# Substitutions in a minibinder against a Paenibacillus DUF1292 protein

The target is a DUF1292 domain-containing protein from Paenibacillus.

Target sequence: MTNYSREDLSWTSDLKEAFDGDVELQDEQGHAVRMELEAEFKVGNQRYAVLRRPGAAAGEHELYHVSSSTDGEVSITTIEDDDEWEDISELYDECTLPEL

Starting binder sequence: SREKARRILAKLRAAALRSGPPMEFIYESNARLVEGGEPPAFTAEEVRRRLDGASEERQVIFTRLLQRLDRLDGIEPIREFFRSQ

Here is the predicted structure of the unmutated complex.
């Protein structure tokens, strides 16, 4: 049983408008990694981004929190709650992979 | 979170059955060996190689489910999946 339904997911475009497609993150060593933006959406008041690493296999992606400060600064952070990650990933898969 | 992992495993089994003998065989073979305490017959790399011959839709489906399973408990749900089947 999931905590969400397909109707709870709304597609957004905040990062696409701010960054023109690609998003830059830092790896564990502090090196810049340019990530491809696959999708962005919100569920309730929380916004999410789906990014792909260079060279990722088909279907391999990463899910992140997206937030904006009142100054308009956008931040992309790790989702630390594994149950949240699974619930949102399942919802995203249901919306993007109908045969699943 | 164990309940969520079991749901993902059920979806993997259904997807393997829907994909037919090659993926069903890989799933069942590894599950039996790990359940018996032996290493899986197919490595993660070998599974990925066999997925490379499948349609992109199949590759995405299996990759997404395996990633979700792996995230819940790192590699342990995958090891338990193959050990307990």
């Amino acid at each position: 049983m999931t905590n969400y339904s397909r109707e709870d997911l709304s597609w957004t475009s905040d990062l696409k408008e701010a960054f023109d497609g690609d998003v830059e993150l830092q790896d564990e060593q502090g090196h810049a990694v340019r990530m491809e933006l696959e999708a962005e959406f919100k569920v309730g008041n929380q916004r999410y981004a789906v990014l792909r690493r260079p060279g990722a296999a088909a279907g391999e992606h990463e899910l992140y929190h997206v937030s904006s400060s009142t100054d308009g600064e956008v931040s992309i952070t790790t989702i630390e709650d594994d149950d949240e990650w699974e619930d949102i990933s399942e919802l995203y898969d249901e919306c993007t992979l109908p045969e699943l | 979170s164990r309940e969520k992992a079991r749901r993902i495993l059920a979806k993997l089994r259904a997807a393997a059955l829907r994909s037919g003998p090659p993926m069903e065989f890989i799933y069942e073979s590894n599950a039996r060996l790990v359940e018996g305490g032996e290493p899986p017959a197919f490595t993660a790399e070998e599974v990925r190689r066999r997925l490379d011959g499948a349609s992109e839709e199949r590759q995405v489906i299996f990759t997404r489910l395996l990633q979700r399973l792996d995230r819940l408990d790192g590699i342990e749900p995958i090891r338990e999946f193959f050990r307990s089947q």

Every structure and binding outcome described here comes from computation, not from experiment.

## 1. R7Y

R7Y gives a large predicted loss against the starting design. Binder Arg7, on helix 1, forms a salt bridge with target Glu90, whereas the tyrosine variant cannot be placed reliably on the target. The substitution both removes a charge and adds a bulky ring, and the ring may fit poorly beside this acidic surface.

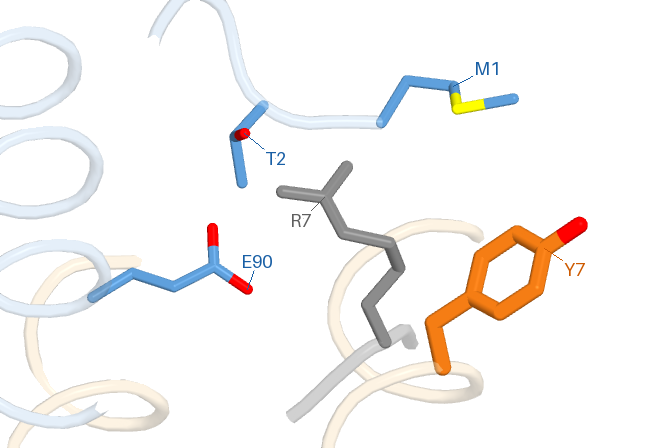
R7Y laid onto the earlier design's pose, with the old side chain in gray, the new one in orange, and target Met1, Thr2 and Glu90 in blue. Only one of the repeated predictions is pictured each time, with dashes for its possible hydrogen bonds; the text counts only contacts that most of the models share.

## 2. T63V

With T63V, predicted affinity falls sharply. Binder Thr63, on helix 4, hydrogen-bonds to the backbone of target Ala58 and rests against Gly59 and Glu60 in the same loop. Valine is similar in shape but lacks the hydroxyl for that bond. This may matter in the present sequence, but the variant yields no dependable complex from which to confirm the cause.

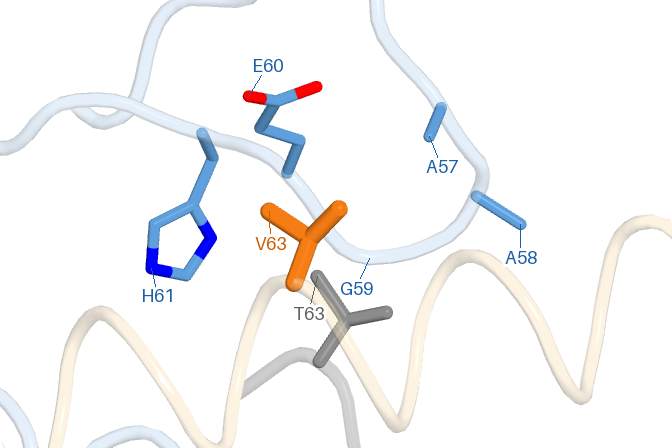
T63V superimposed on the earlier pose, beside target residues Ala57 to His61.

## 3. K4H

K4H leaves predicted binding about the same and is not kept. Binder Lys4, on helix 1, forms salt bridges with target Asp83 and Asp87, hydrogen-bonds to the Asp83 backbone and touches Glu86. Histidine hydrogen-bonds to both aspartates and still touches Glu86.

Elsewhere, binder Arg7 gains a salt bridge to target Asp87 and binder Glu57 meets target Pro98, while binder Arg71 stops packing against target Asp82. These exchanges appear to cancel out.

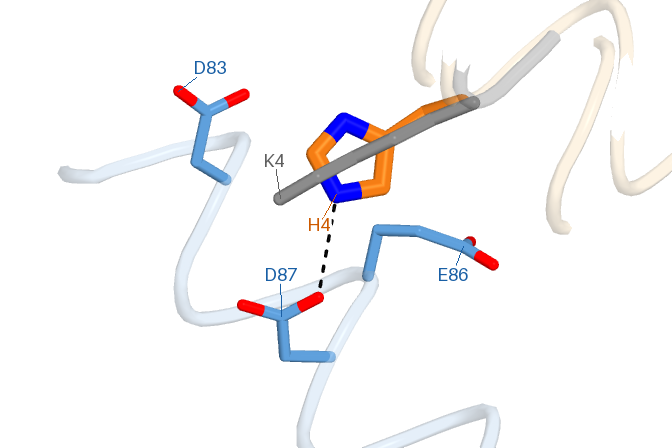
K4H with target Asp83, Glu86 and Asp87.

## 4. R64P

The R64P variant is predicted to bind far more weakly. From helix 4, binder Arg64 forms salt bridges with target Glu38 and Asp93, hydrogen-bonds to His61 and the Gly59 backbone, and lies against Leu97. Proline offers none of this polar chemistry and tends to break helices. Either effect could explain why no convincing bound arrangement emerges.

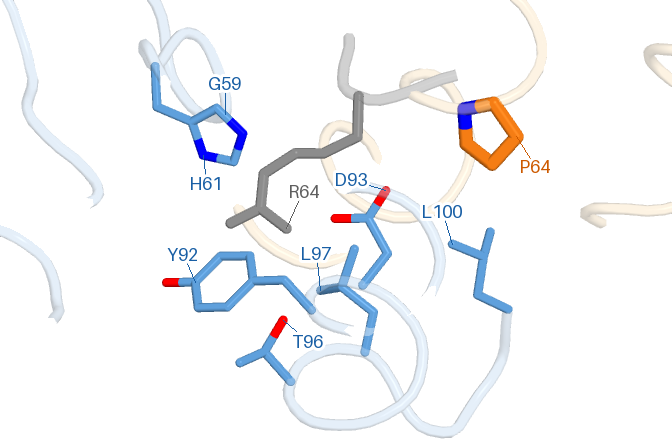
R64P laid onto the earlier pose, near target Gly59, His61, Asp93 and Leu97.

## 5. R64Q

R64Q also produces a large predicted loss, with no reliable placement on the target. Glutamine suits a helix and can form hydrogen bonds, so helix disruption alone is unlikely to explain the sensitivity of binder position 64. Shorter than arginine and neutral, it cannot reproduce the salt bridges to target Glu38 and Asp93.

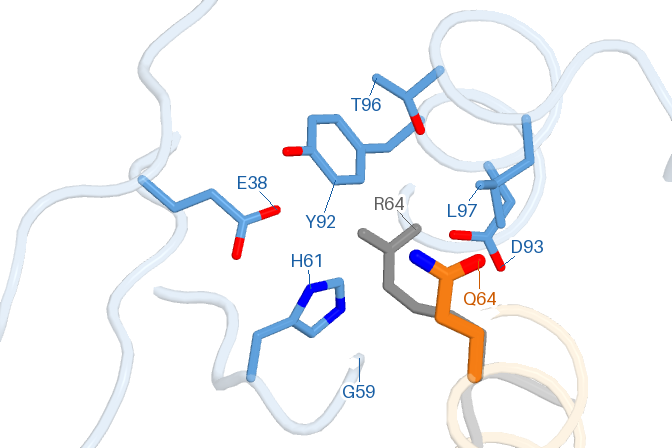
R64Q superimposed on the earlier pose, near target Glu38, His61, Asp93 and Leu97.

## 6. R7N

Predicted affinity holds roughly steady with R7N, and the starting design remains the running best. Binder Asn7 gives up the salt bridge to target Glu90 and makes no persistent contact of its own, while binder Val60 loses touch with target Leu97. The bridge therefore seems dispensable, which suggests that the trouble with R7Y lies in the tyrosine itself.

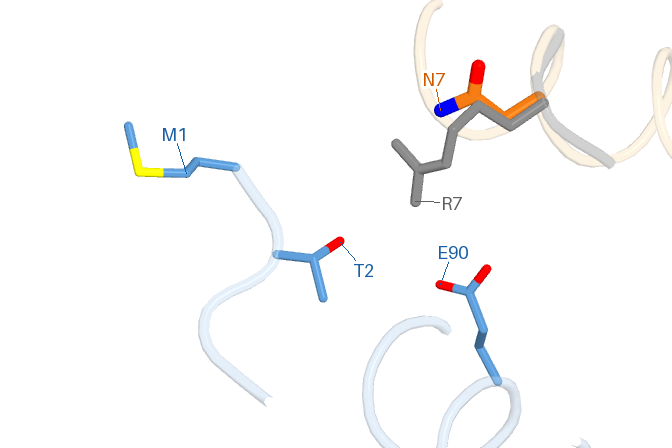
R7N with target Met1, Thr2 and Glu90.

## 7. Q67H/R68F

With Q67H/R68F, the modelled interface deteriorates severely. On helix 4, binder Gln67 touches target Glu60 and hydrogen-bonds to the His61 backbone. Binder Arg68 lies against target Trp85 and Ser89 and forms salt bridges with Glu86, Glu90 and Asp93.

The variant has no dependable bound structure. Phenylalanine would leave that acidic cluster without its central positive partner, a plausible cause, although the histidine may contribute too.

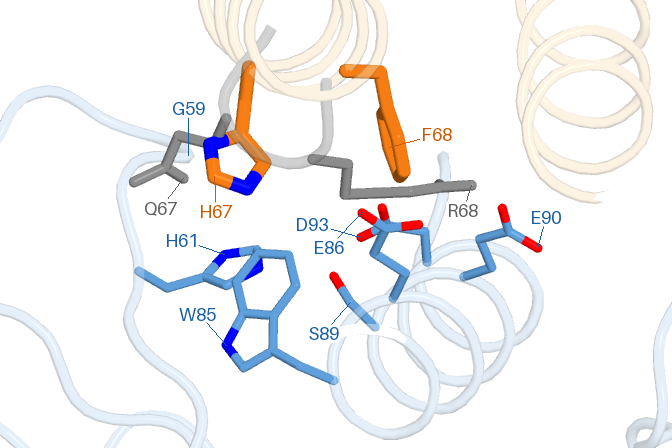
Q67H/R68F with target His61, Trp85, Glu86, Glu90 and Asp93.

## 8. R58L

R58L brings a predicted gain and becomes the running best. Binder position 58 lies on helix 4, but neither arginine nor leucine holds a lasting contact with the target there. The new contacts arise elsewhere: binder Ala14 meets target Leu100, and binder Glu57 meets target Pro98. Leucine may help the binder's helices settle against the target's C-terminal tail, though the contacts do not show how.

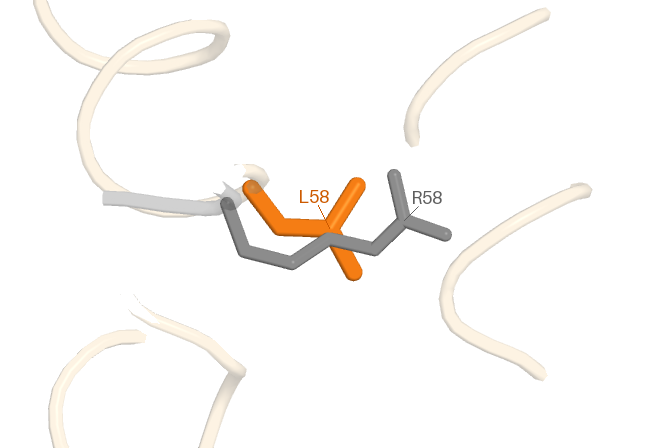
R58L, with no target residue close enough to be drawn.

## 9. K11M/R64T

Adding K11M/R64T to the running best makes predicted affinity fall steeply. In that design, binder Lys11 on helix 1 pairs with target Glu90 and Glu94, and binder Arg64 pairs with target Glu38 and Asp93. Both replacements are neutral, and the variant finds no well-defined position on the target. The earlier Arg64 variants suggest that R64T could be enough to cause this, so the effect of K11M remains unknown.

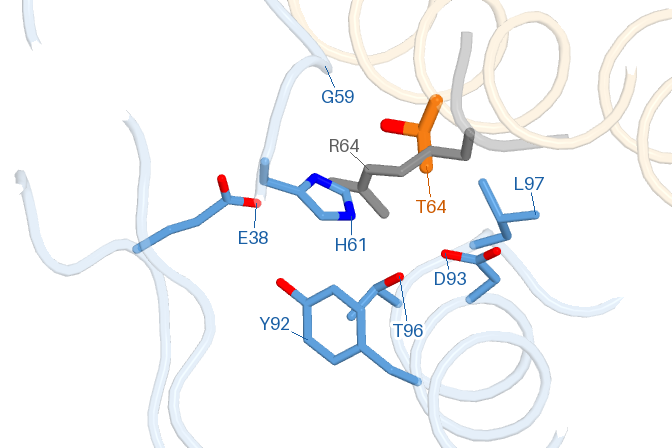
R64T with target Glu38, His61, Asp93 and Leu97.

## 10. R68Y/R71N

The R68Y/R71N variant is predicted to bind much worse. Binder Arg71, a helical turn beyond Arg68, forms a salt bridge with target Asp82, hydrogen-bonds to the Ile79 backbone and leans on Trp85. Tyrosine and asparagine can form hydrogen bonds, but neither supplies the positive charge that suits this acidic target helix. That may be why no credible complex results, though the two effects cannot be separated here.

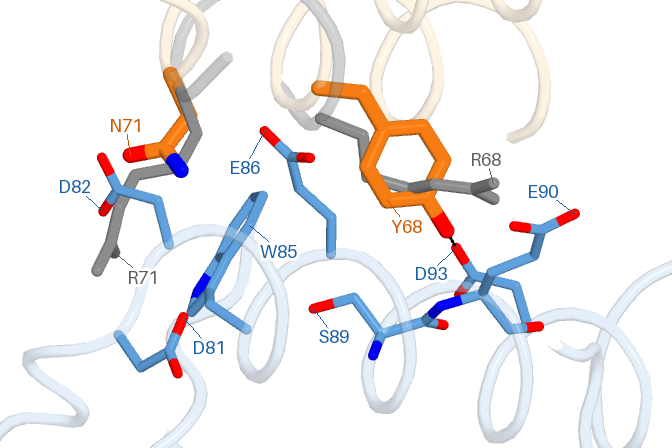
R68Y/R71N with target Asp82, Trp85, Glu86, Glu90 and Asp93.

## 11. A14L/R50A

With A14L/R50A, the modelled interface improves, and both substitutions join R58L in the running best. Binder Leu14, on helix 1, touches target Leu100 as alanine does, but offers more nonpolar surface. Binder Arg18 also gains a hydrogen bond to the backbone of target Glu99.

Binder position 50, on helix 3, has no sustained target contact before or after. Leucine against leucine is an appealing explanation, but an indirect contribution from R50A cannot be excluded.

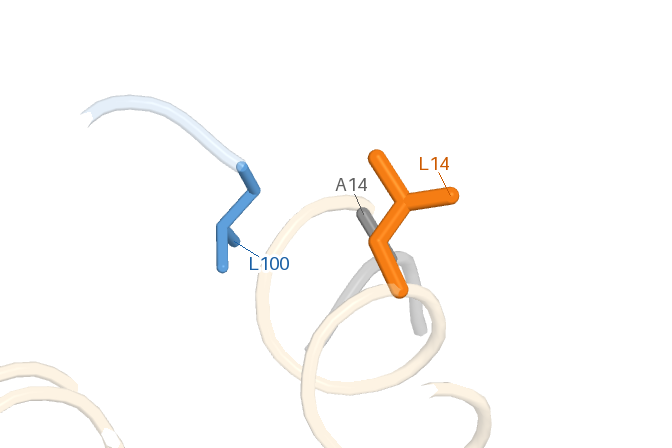
A14L beside target Leu100.

## 12. R64I

R64I causes a large predicted loss. In the running best, binder Arg64 hydrogen-bonds to target His61, pairs with Asp93 and rests on Leu97. Isoleucine could in principle supply a nonpolar contact with that leucine, yet the variant cannot be positioned with any certainty. Hydrophobic bulk seems a poor substitute for arginine's reach and charged tip.

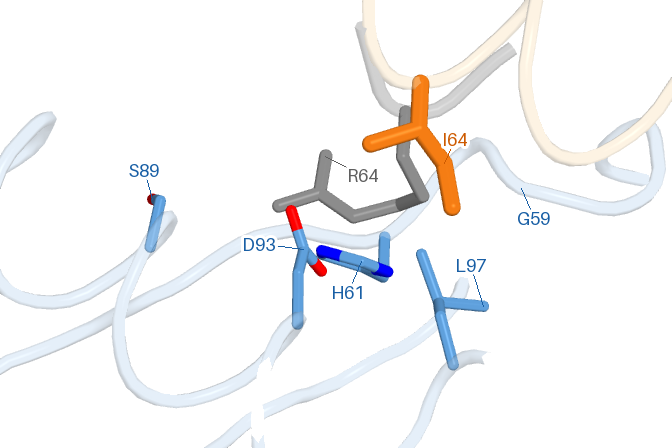
R64I with target Gly59, His61, Ser89, Asp93 and Leu97.

## 13. K4R/A15Q

The K4R/A15Q variant is predicted to bind more weakly. Binder Arg4 preserves lysine's salt bridges to target Asp83 and Asp87, and binder Gln15, also on helix 1, touches target Leu100 as alanine does. However, binder Leu14 loses target Leu100, and binder Leu72 loses target Glu86. One or both larger side chains may shift the fit enough to loosen this neighbouring packing.

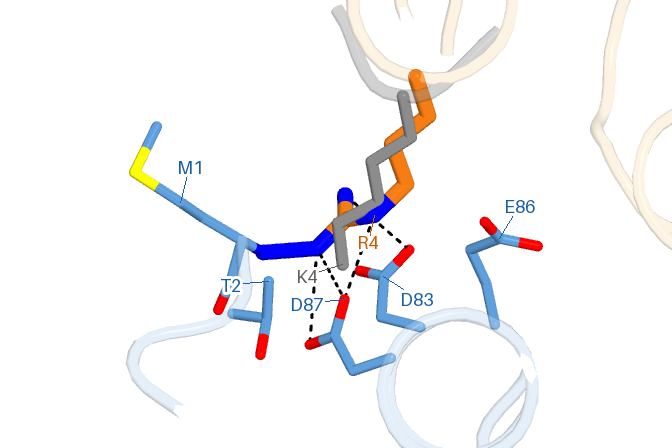
K4R with target Met1, Thr2, Asp83, Glu86 and Asp87.

## 14. R64K/R68H

With R64K/R68H, predicted affinity falls far below that of the running best, and the bound arrangement is unresolved. Lysine keeps the charge at binder position 64 but lacks the broad guanidinium group that suits target His61 and Asp93. Histidine at binder position 68 is short and mostly neutral, a poor match for target Glu86, Glu90 and Asp93. Either change may be responsible, but nominally basic residues do not appear interchangeable across this pair.

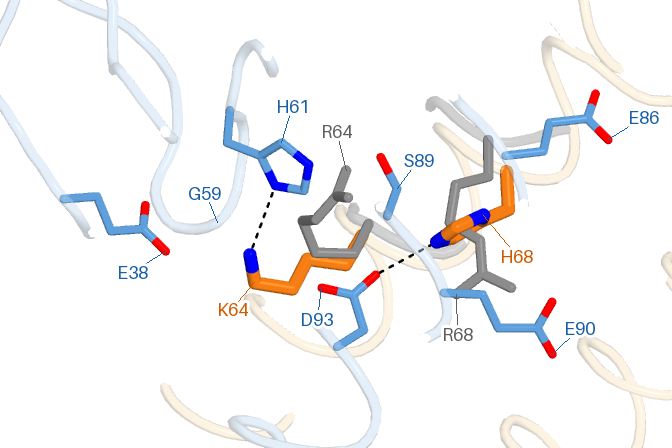
R64K/R68H with target Glu38, His61, Glu86, Glu90 and Asp93.

## 15. R71S

R71S results in a predicted loss. Binder Ser71 still touches target Trp85 but loses arginine's salt bridge to Asp82 and its hydrogen bond to the Ile79 backbone, presumably for lack of charge and reach.

Elsewhere, binder Lys11 loses its bridge to target Glu90, binder Arg18 its bond to target Glu99, and binder Arg68 its packing against target Glu86. New contacts from binder Arg18 to target Leu100 and binder Ile61 to target Pro98 apparently do not compensate.

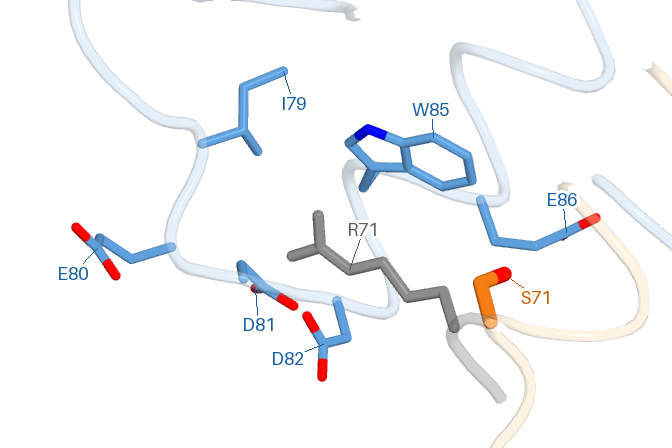
R71S with target Ile79, Asp82, Trp85 and Glu86.

## 16. R64E/R68V

Under R64E/R68V, the modelled interface deteriorates drastically, leaving no trustworthy complex. Both binder arginines normally pair with target Asp93, and Arg68 also reaches target Glu86 and Glu90. Glutamate would put a negative charge beside Asp93, while valine removes the neighbouring positive one. Repulsion probably compounds the loss of salt bridges.

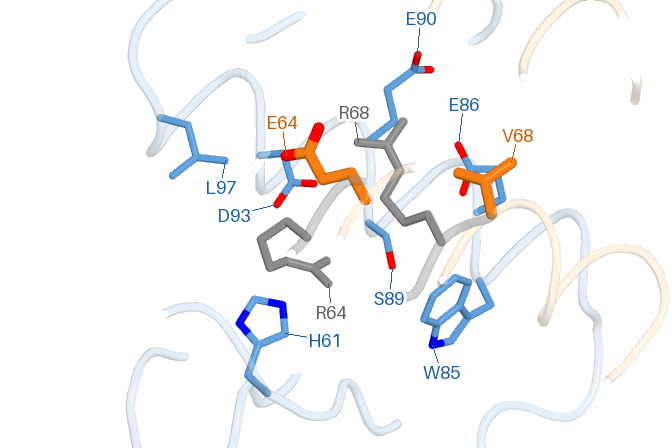
R64E/R68V laid onto the earlier pose, near target His61, Glu86, Glu90 and Asp93.

## 17. S55P/T63V

The S55P/T63V variant is predicted to bind far more tightly and becomes the running best. Binder Val63 stays against target Gly59 and Glu60 without threonine's hydrogen bond to Ala58. Binder position 55, in the loop before helix 4, makes no stable target contact as either residue. Binder Phe82 gains contact with target Glu60, while the polar links from binder Lys4, Lys11 and Arg18 to target Asp83, Glu90 and Glu99, respectively, disappear.

These contacts do not explain so large a gain. Proline may stiffen the loop and help position helix 4, but it is never tested alone. Since T63V gives a large predicted loss in the starting design, its effect seems to depend on Pro55, the substitutions already carried forward, or both.

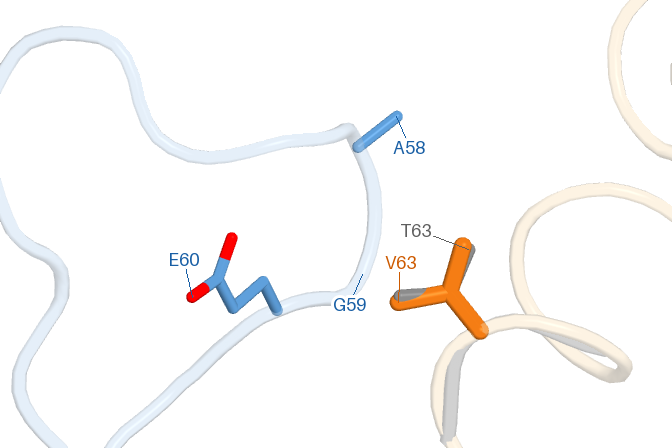
T63V with target Ala58, Gly59 and Glu60.

## The final design and what the target wants

Variant 17 is the best overall. It carries A14L/R50A/S55P/R58L/T63V, has a confidently modelled interface and is predicted to bind far better than the starting design.

Final binder sequence: SREKARRILAKLRLAALRSGPPMEFIYESNARLVEGGEPPAFTAEEVRRALDGAPEELQVIFVRLLQRLDRLDGIEPIREFFRSQ

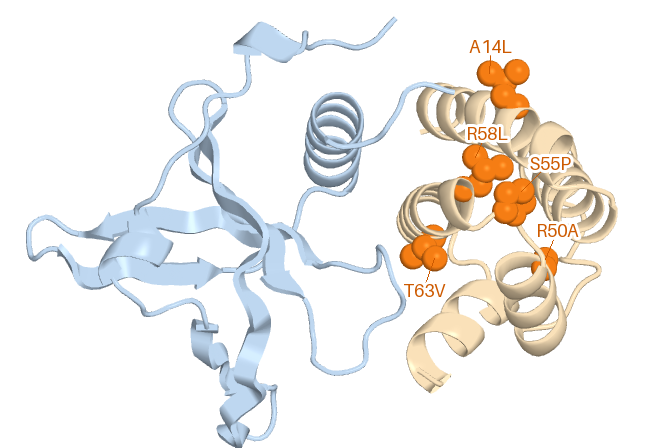
The whole final complex, with the target in pale blue, the binder in pale orange and the side chains that differ from the start as orange spheres.

The predictions favor a row of arginines on binder helix 4 facing the target's acidic surface. Arg64 engages target Glu38, His61 and Asp93; Arg68 meets target Glu86, Glu90 and Asp93; and Arg71 reaches target Asp82 and Trp85. Every variant that replaces one of them is predicted to bind worse, although Arg68 is only ever changed alongside another residue. Beside this row, binder Val60, Val63, Gln67 and Phe82 cover the target loop from Ala58 to His61, mostly through packing, with valine at 63 favored only in the final combination.

Binder helix 1 appears more forgiving. Position 4 accepts lysine or histidine, and position 7 accepts arginine or asparagine but not tyrosine. Near target Leu100, the favored design has nonpolar residues at binder positions 14, 15 and 61, and the K4R/A15Q pair is best avoided. Away from direct contact, the predictions favor binder Leu58, along with Ala50 and Pro55 in their tested combinations. Above all, they favor keeping the helix 4 arginines and avoiding shorter, neutral or acidic side chains in their place.